# Designing a nanobody against a transcriptional regulator

The target is a transcriptional regulator with this sequence: METTREKLIRATFDEVFSHGYQGASLADILAKAGVHKGSMYHFFANKKEMALAAIEETILKKNLEKYSYVETYTSGLLEAFYTQLKDTSVRDFKRGCPIANVVQEMSNIDEEFNTLMKSIYGAFRANIKAIFDKAIEVGEMKPCDTTKLALFTTSTIEGAILAAKASGNAQDYSDVIEELIAHIEGKR

The starting nanobody binder is: QLQLVESGGGLVQPGGSLRLSCEASGFTVRDYYMYWYRQAPGKQRELVAFITMYYGKYYADSVKGRFTISRDNAKNTVYLQMNSLRPEDTAIYYCAKLDVEGSAARFYWGKGTPVTVSS

The two are predicted to dock like this:
């Protein structure tokens, strides 16, 4: 059974992902959650606090699900990563990337969003770097600047999602990912 | 300078409870994601729970409903309340801070506090 707080987090994230933070009205969030405004105030002082919490919790949970395997892998690490990148069934290209959407909307105009999105982007880059560092450790990759490669990789993934969002064609994402994989394979 | 010190571990019977503490120095726990991990003998370290800056909480499926993470900003301390303990909860429990500022994700780990659940 989903708790009242969980309903608010889920509805808030979905509305922000669909409409942006500024376009996500409190009334629409509460209606989607099936929660009265009075009950919201038990958990969050205002829309902004609720949105920051919703973005943070939802994205961090997704990252844990995506990258938790890296610490335990000893072989096939890059193949697991490529399989994950190629899997378009879990992506909503129409809405794009929830991280990039919020960065572009809010990071230059609100300090709390700026701080949160730095942490979230940092964690994304760090998870990708950890894949490459582990791949080098276990002999799947030659030594290289994994900090730069992680920055390149995360930027390319975000650009691929944006390209597919802009064109309405998921194949644009897949084509860019194929080129990314070819680039990483050149480091082996 | 930066330190995480876990305490509150020990020997407990199945069904019992323990409260682990993680006292931080050199940084403010309020400003970071704070984690509890555990490592059973012969096994890989695994995530147990974390708490976010805005008090979001995550629990591994194996502990959900039994464990509660919390934070006391005045004491700069993170807690793990462990109820209904089982023998499979036996492990060394580690507090961790994820450092994402300007570098790759690196956990800063505490020394760990051992928990043994046994009759």

All structures and outcomes here are computed predictions, not measurements, and real binding may differ.

## p.Met53Leu

Problem: What does p.Met53Leu, a branched side chain in the binder's CDR2 loop, do to the starting design?

Solution: Predicted affinity is about the same. Neither version docks reliably, so contacts cannot be compared. The starting design remains the current lead.

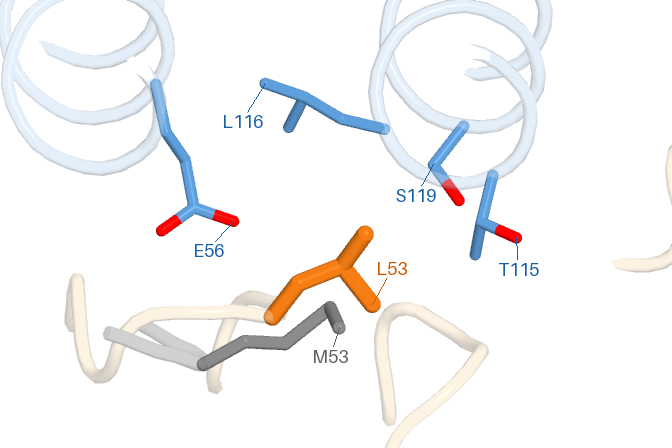
The p.Met53Leu change, old side chain in gray and new in orange, with target Glu56, Thr115, Leu116 and Ser119 in blue. Only one of the repeated predictions is pictured each time, with dashes for its possible hydrogen bonds; the discussion ignores those that don't recur across predictions.

## p.Tyr54Trp

Problem: How does the larger CDR2 ring of p.Tyr54Trp fare?

Solution: It is disfavored by the calculation. The binder's placement is uncertain with either ring, leaving the cause open.

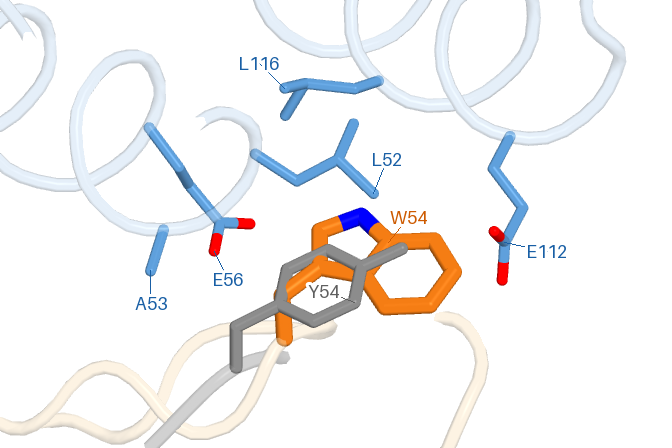
The p.Tyr54Trp change with target Leu52, Ala53, Glu56, Glu112 and Leu116.

## p.Tyr55Lys

Problem: What if p.Tyr55Lys trades the neighboring ring for a positive charge?

Solution: Predicted affinity falls. There is still no dependable binding geometry to explain why, and the binder keeps Tyr55.

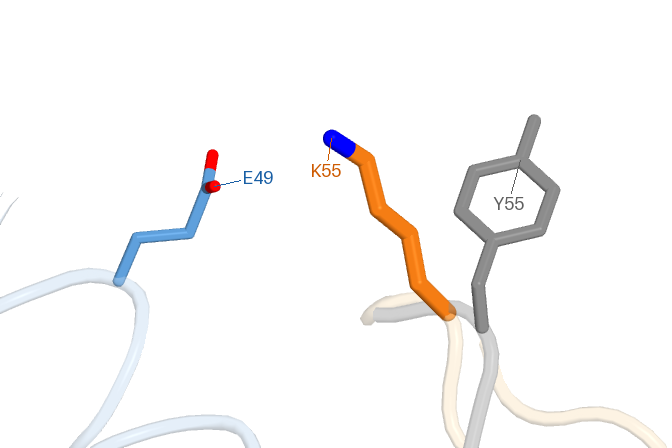
The p.Tyr55Lys change with target Glu49.

## p.Met53His

Problem: Does the polar ring introduced by p.Met53His suit CDR2?

Solution: This change is expected to reduce affinity. Docking remains too uncertain to supply a reason, and the current lead stands.

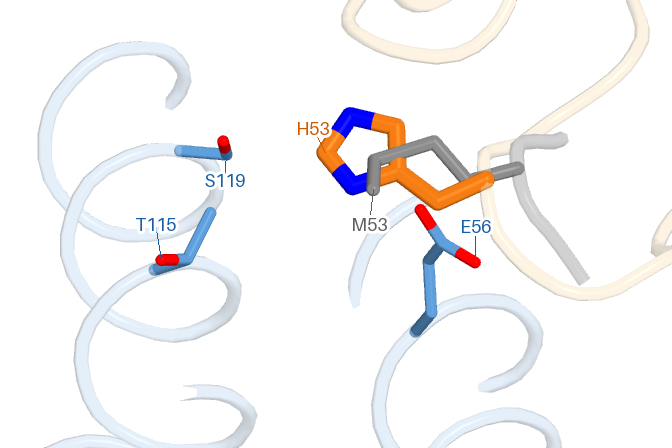
The p.Met53His change with target Glu56, Thr115 and Ser119.

## p.Ala105Gly

Problem: What follows when p.Ala105Gly removes a methyl group from the binder's CDR3 loop?

Solution: Predicted affinity rises sharply, and this design becomes the current lead. The binder now adopts a well-defined pose, with Gly105 grazing target Gly122, Arg125, Ala126 and Lys129. Glycine has no side chain and allows unusual backbone angles, either of which may let the loop settle against this helix.

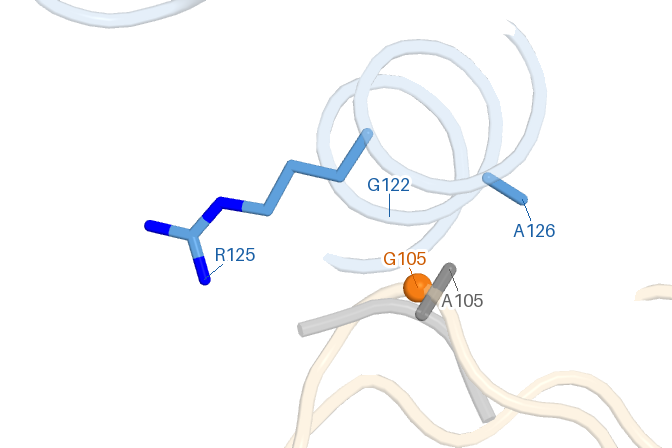
The p.Ala105Gly change with target Gly122, Arg125 and Ala126, the old binder overlaid on the new pose.

## p.Met53Phe

Problem: With Gly105 carried forward, how does the binder respond to the aromatic ring of p.Met53Phe?

Solution: The modelled interface deteriorates badly. Binder Met53 rests against target Thr115 and Leu116, and its backbone hydrogen-bonds to target Glu56. With phenylalanine, reliable docking disappears, perhaps because a rigid ring fits this spot poorly.

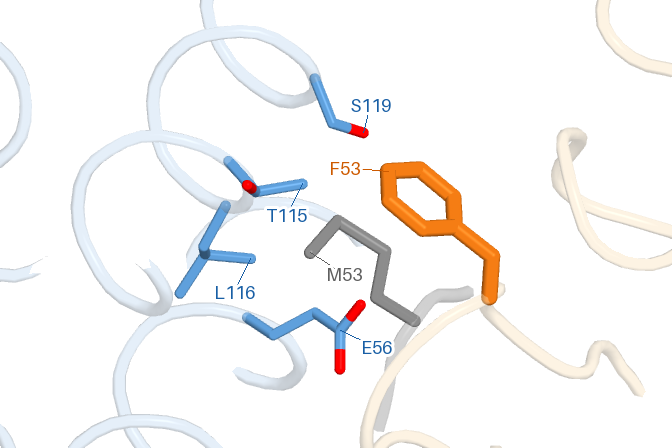
The p.Met53Phe change with target Glu56, Thr115, Leu116 and Ser119.

## p.Asp31Ser

Problem: What does p.Asp31Ser, a smaller and uncharged residue in CDR1, do?

Solution: It is expected to reduce affinity. Binder Asp31 lies against target Thr115, whereas serine only brushes target Thr115 and Ser119. The shorter side chain probably lacks the necessary reach.

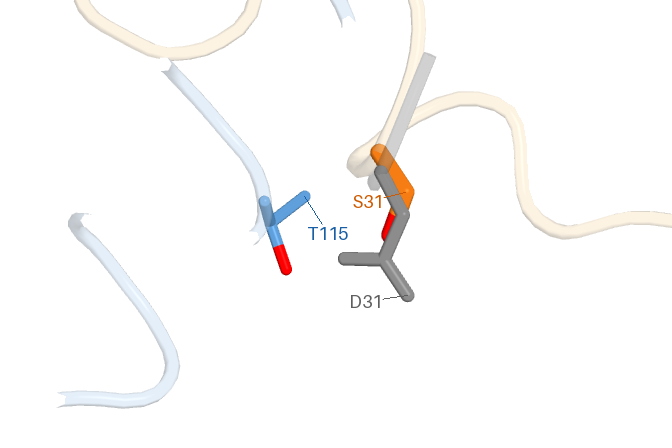
The p.Asp31Ser change with target Thr115.

## p.Tyr54Lys

Problem: How does a flexible, charged chain compare with a CDR2 ring in p.Tyr54Lys?

Solution: Predicted affinity falls. Binder Tyr54 nestles against target Leu52, Glu56 and Leu116 and makes a backbone hydrogen bond to that glutamate. Lysine exchanges these contacts for a salt bridge with target Glu112, which apparently does not repay the loss.

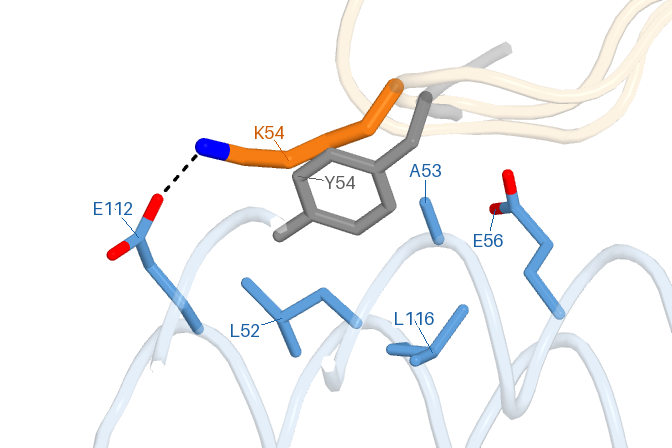
The p.Tyr54Lys change with target Leu52, Ala53, Glu56, Glu112 and Leu116.

## p.Tyr54Phe

Problem: What if p.Tyr54Phe keeps that ring and removes only its hydroxyl?

Solution: The calculation disfavors this design. Phenylalanine preserves the packing and the backbone hydrogen bond, and binder Val100 even gains contact with target Gly122. The contacts therefore do not explain the preference for tyrosine.

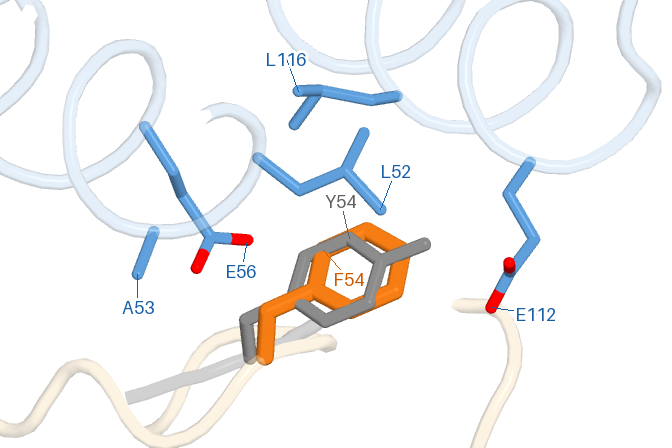
The p.Tyr54Phe change with target Leu52, Ala53, Glu56, Glu112 and Leu116.

## p.Glu101Ala

Problem: What is the effect of p.Glu101Ala, which removes a negative charge from CDR3?

Solution: Predicted affinity falls steeply. Binder Glu101 has no consistent partner on the target, yet with alanine the pose becomes uncertain. Glutamate might support the loop's shape, but the contacts do not show this.

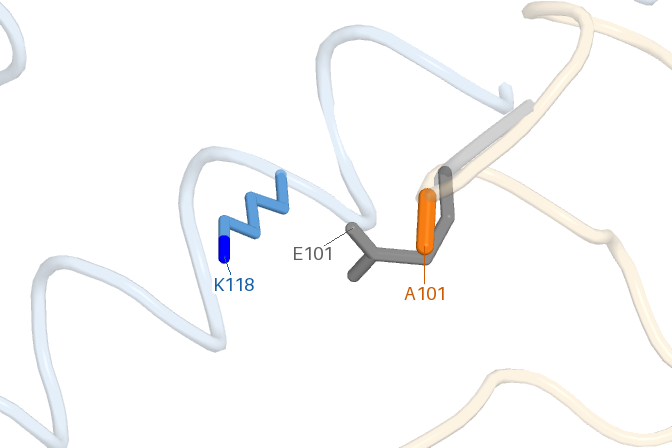
The p.Glu101Ala change with target Lys118.

## p.Val100Ile

Problem: How does CDR3 take the extra carbon of p.Val100Ile?

Solution: The modelled interface deteriorates. Both residues lean on target Lys118, but binder Phe50, Tyr54 and Tyr55 lose their packing against target Leu64, Leu116 and Ala53, respectively. Added bulk in CDR3 may disturb how CDR2 sits.

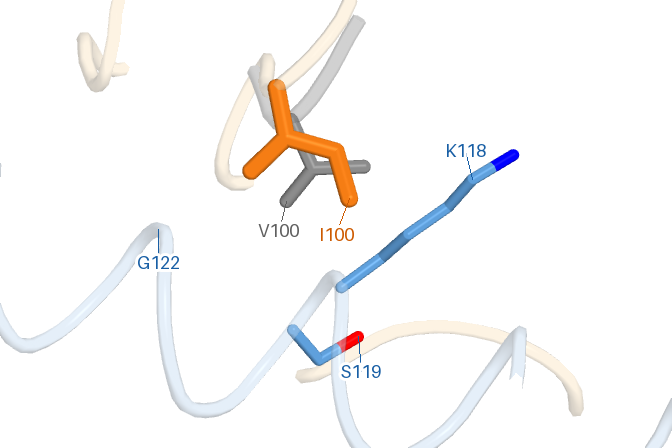
The p.Val100Ile change with target Lys118, Ser119 and Gly122.

## p.Met53Leu alongside Gly105

Problem: What does p.Met53Leu do now that the binder carries Gly105?

Solution: It is expected to enhance affinity greatly, giving a new current lead. Leucine keeps the backbone hydrogen bond to target Glu56 and the packing against target Thr115 and Leu116. Binder Arg106 gains contact with target Thr147, while hydrogen bonds from binder Gln44 to target Lys134 and from the binder's Tyr55 backbone to target Glu56 disappear. These contacts do not readily explain the gain. Leucine is less flexible than methionine, which may pay off only once the pose is settled.

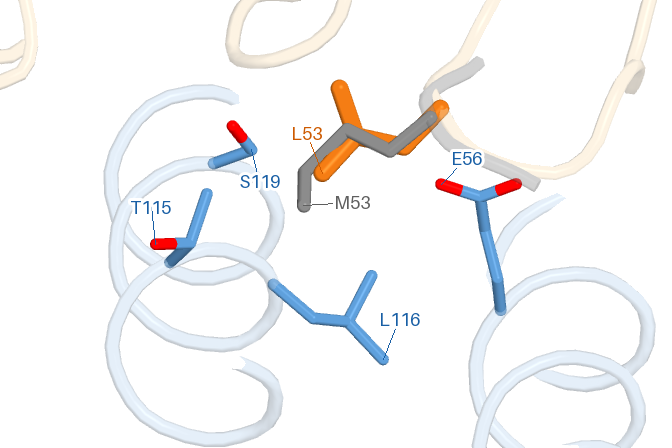
The p.Met53Leu change with target Glu56, Thr115, Leu116 and Ser119.

## p.Val100Glu

Problem: In the binder with Leu53 and Gly105, what comes of adding a CDR3 charge through p.Val100Glu?

Solution: The calculation strongly disfavors it. Glutamate gives up valine's packing against target Lys118 and only skims target Ala126. The binder shifts, breaking hydrogen bonds from its Tyr33 to target Glu56 and from its Ala104 backbone to target Arg125. A new salt bridge between binder Arg106 and target Glu71 seems insufficient to compensate.

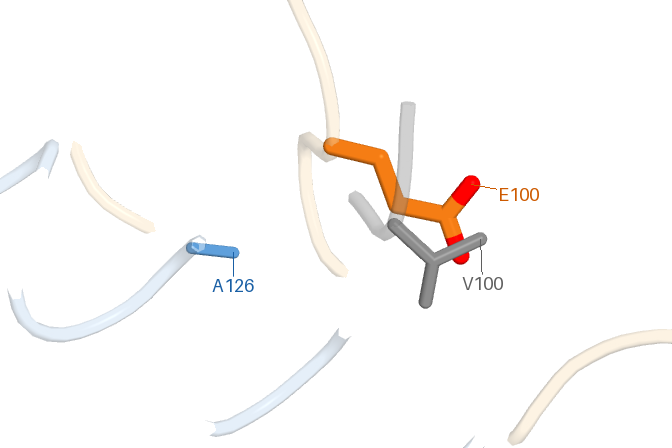
The p.Val100Glu change with target Ala126, the old binder overlaid on the new pose.

## p.Val100Ile alongside Leu53

Problem: How does p.Val100Ile fare with binder Leu53 in place?

Solution: Predicted affinity drops sharply. Contact with target Lys118 persists and binder Tyr55 reaches target Phe44, but binder Asp31 and Tyr54 lose their packing against target Thr115 and Ala53, respectively. Again, isoleucine appears to unsettle other loops.

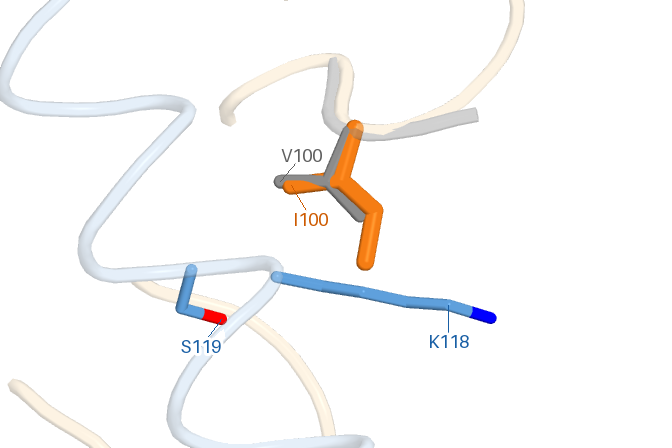
The p.Val100Ile change with target Lys118 and Ser119.

## p.Gly105His

Problem: What happens when p.Gly105His places a ring in CDR3?

Solution: The modelled interface deteriorates severely. Histidine makes no lasting target contact, and the binder moves. Its Tyr33 loses the hydrogen bond to target Glu56 and trades packing against target Ala123 for Leu60. The ring probably cannot fit where glycine approaches the helix.

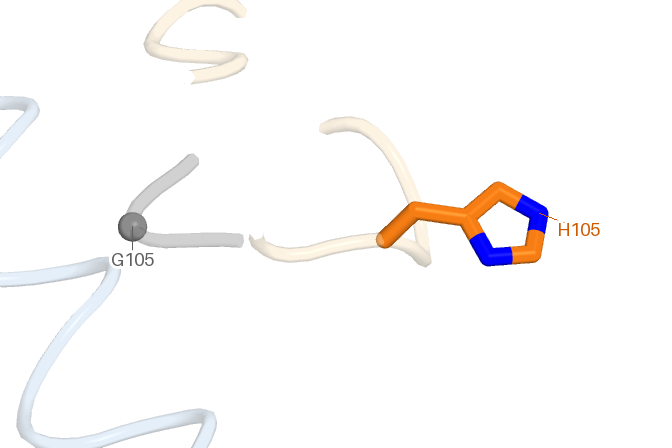
The p.Gly105His change, the old binder overlaid on the new pose, with no target residue near enough to draw.

## p.Tyr32Asn

Problem: What results from p.Tyr32Asn, which replaces a CDR1 ring with a small amide?

Solution: Affinity is expected to fall greatly. Binder Tyr32 only grazes target Ser119, yet with asparagine that contact fades and the pose shifts. Binder Asp31 and Leu53 stop packing against target Thr115, and binder Tyr33 loses its bond to target Glu56. The ring may brace the surrounding loops.

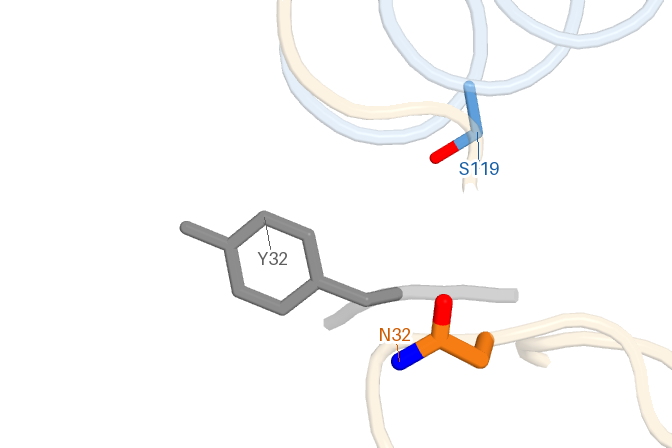
The p.Tyr32Asn change with target Ser119.

## p.Arg106Thr

Problem: How does a short, neutral CDR3 side chain perform in p.Arg106Thr?

Solution: The modelled interface improves, making this design the current lead. Like arginine, threonine sits against target Lys129 and Thr147, and binder Phe107 now meets target Ala126. Removing a positive charge beside the target's lysine may also ease repulsion.

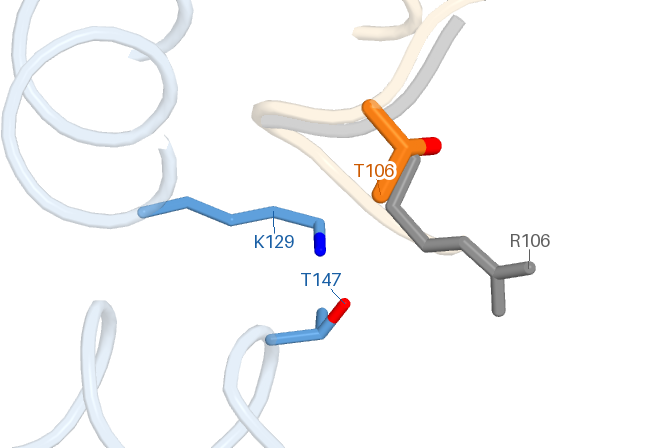
The p.Arg106Thr change with target Lys129 and Thr147.

## p.Gly105Arg

Problem: With binder Thr106 retained, what does a long, charged neighbor from p.Gly105Arg do?

Solution: It is strongly disfavored by the calculation. Arginine only brushes target Ala126 and Asn127, and binder Ala104 loses its backbone hydrogen bond to target Arg125. Binder Thr52 and Tyr54 also lose packing against target Leu60 and Ala53, respectively. As with alanine and histidine, a side chain here seems to obstruct the fit.

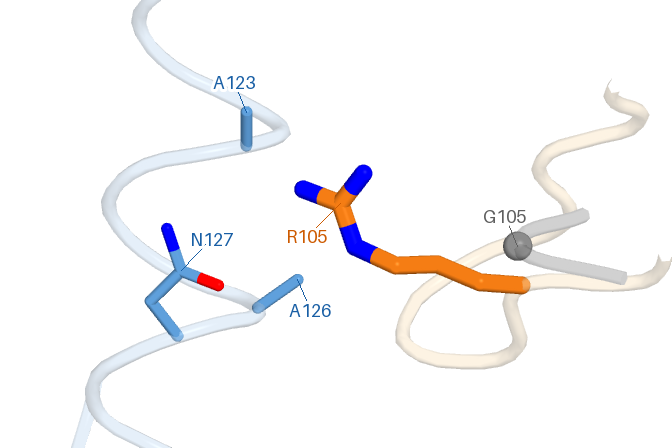
The p.Gly105Arg change with target Ala123, Ala126 and Asn127, the old binder overlaid on the new pose.

## What this target wants from a binder

The best design in the series carries p.Met53Leu + p.Ala105Gly + p.Arg106Thr, with a confidently modelled interface and far higher predicted affinity than the start.

Its sequence is: QLQLVESGGGLVQPGGSLRLSCEASGFTVRDYYMYWYRQAPGKQRELVAFITLYYGKYYADSVKGRFTISRDNAKNTVYLQMNSLRPEDTAIYYCAKLDVEGSAGTFYWGKGTPVTVSS

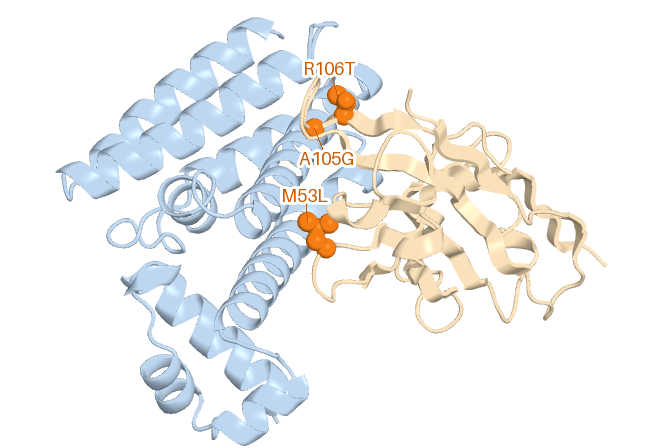
The whole final complex, target in pale blue and binder in pale orange, with side chains that differ from the start as orange spheres.

The predictions favor a binder that surrounds target Glu56 with hydrogen bonds, from its Tyr33 and Thr52 and the backbone of its Leu53 and Tyr54. Hydrophobic packing covers the nearby helices: binder Leu53 and Tyr54 meet target Leu116, while binder Tyr33, Phe50 and Tyr58 together cover target Leu60 and Leu64. Among the binder residues tried, the calculation prefers aspartate at 31, leucine over a ring at 53, and tyrosine at 54 and 55.

In CDR3, the predictions favor compact residues: valine at 100 against target Lys118, glycine at 105 beside the helix, and threonine at 106 against target Lys129 and Thr147. They disfavor added bulk at binder positions 100 and 105, and salt bridges gained at the expense of packing. They also favor keeping binder Tyr32 and Glu101, which appear to matter despite having little direct contact with the target.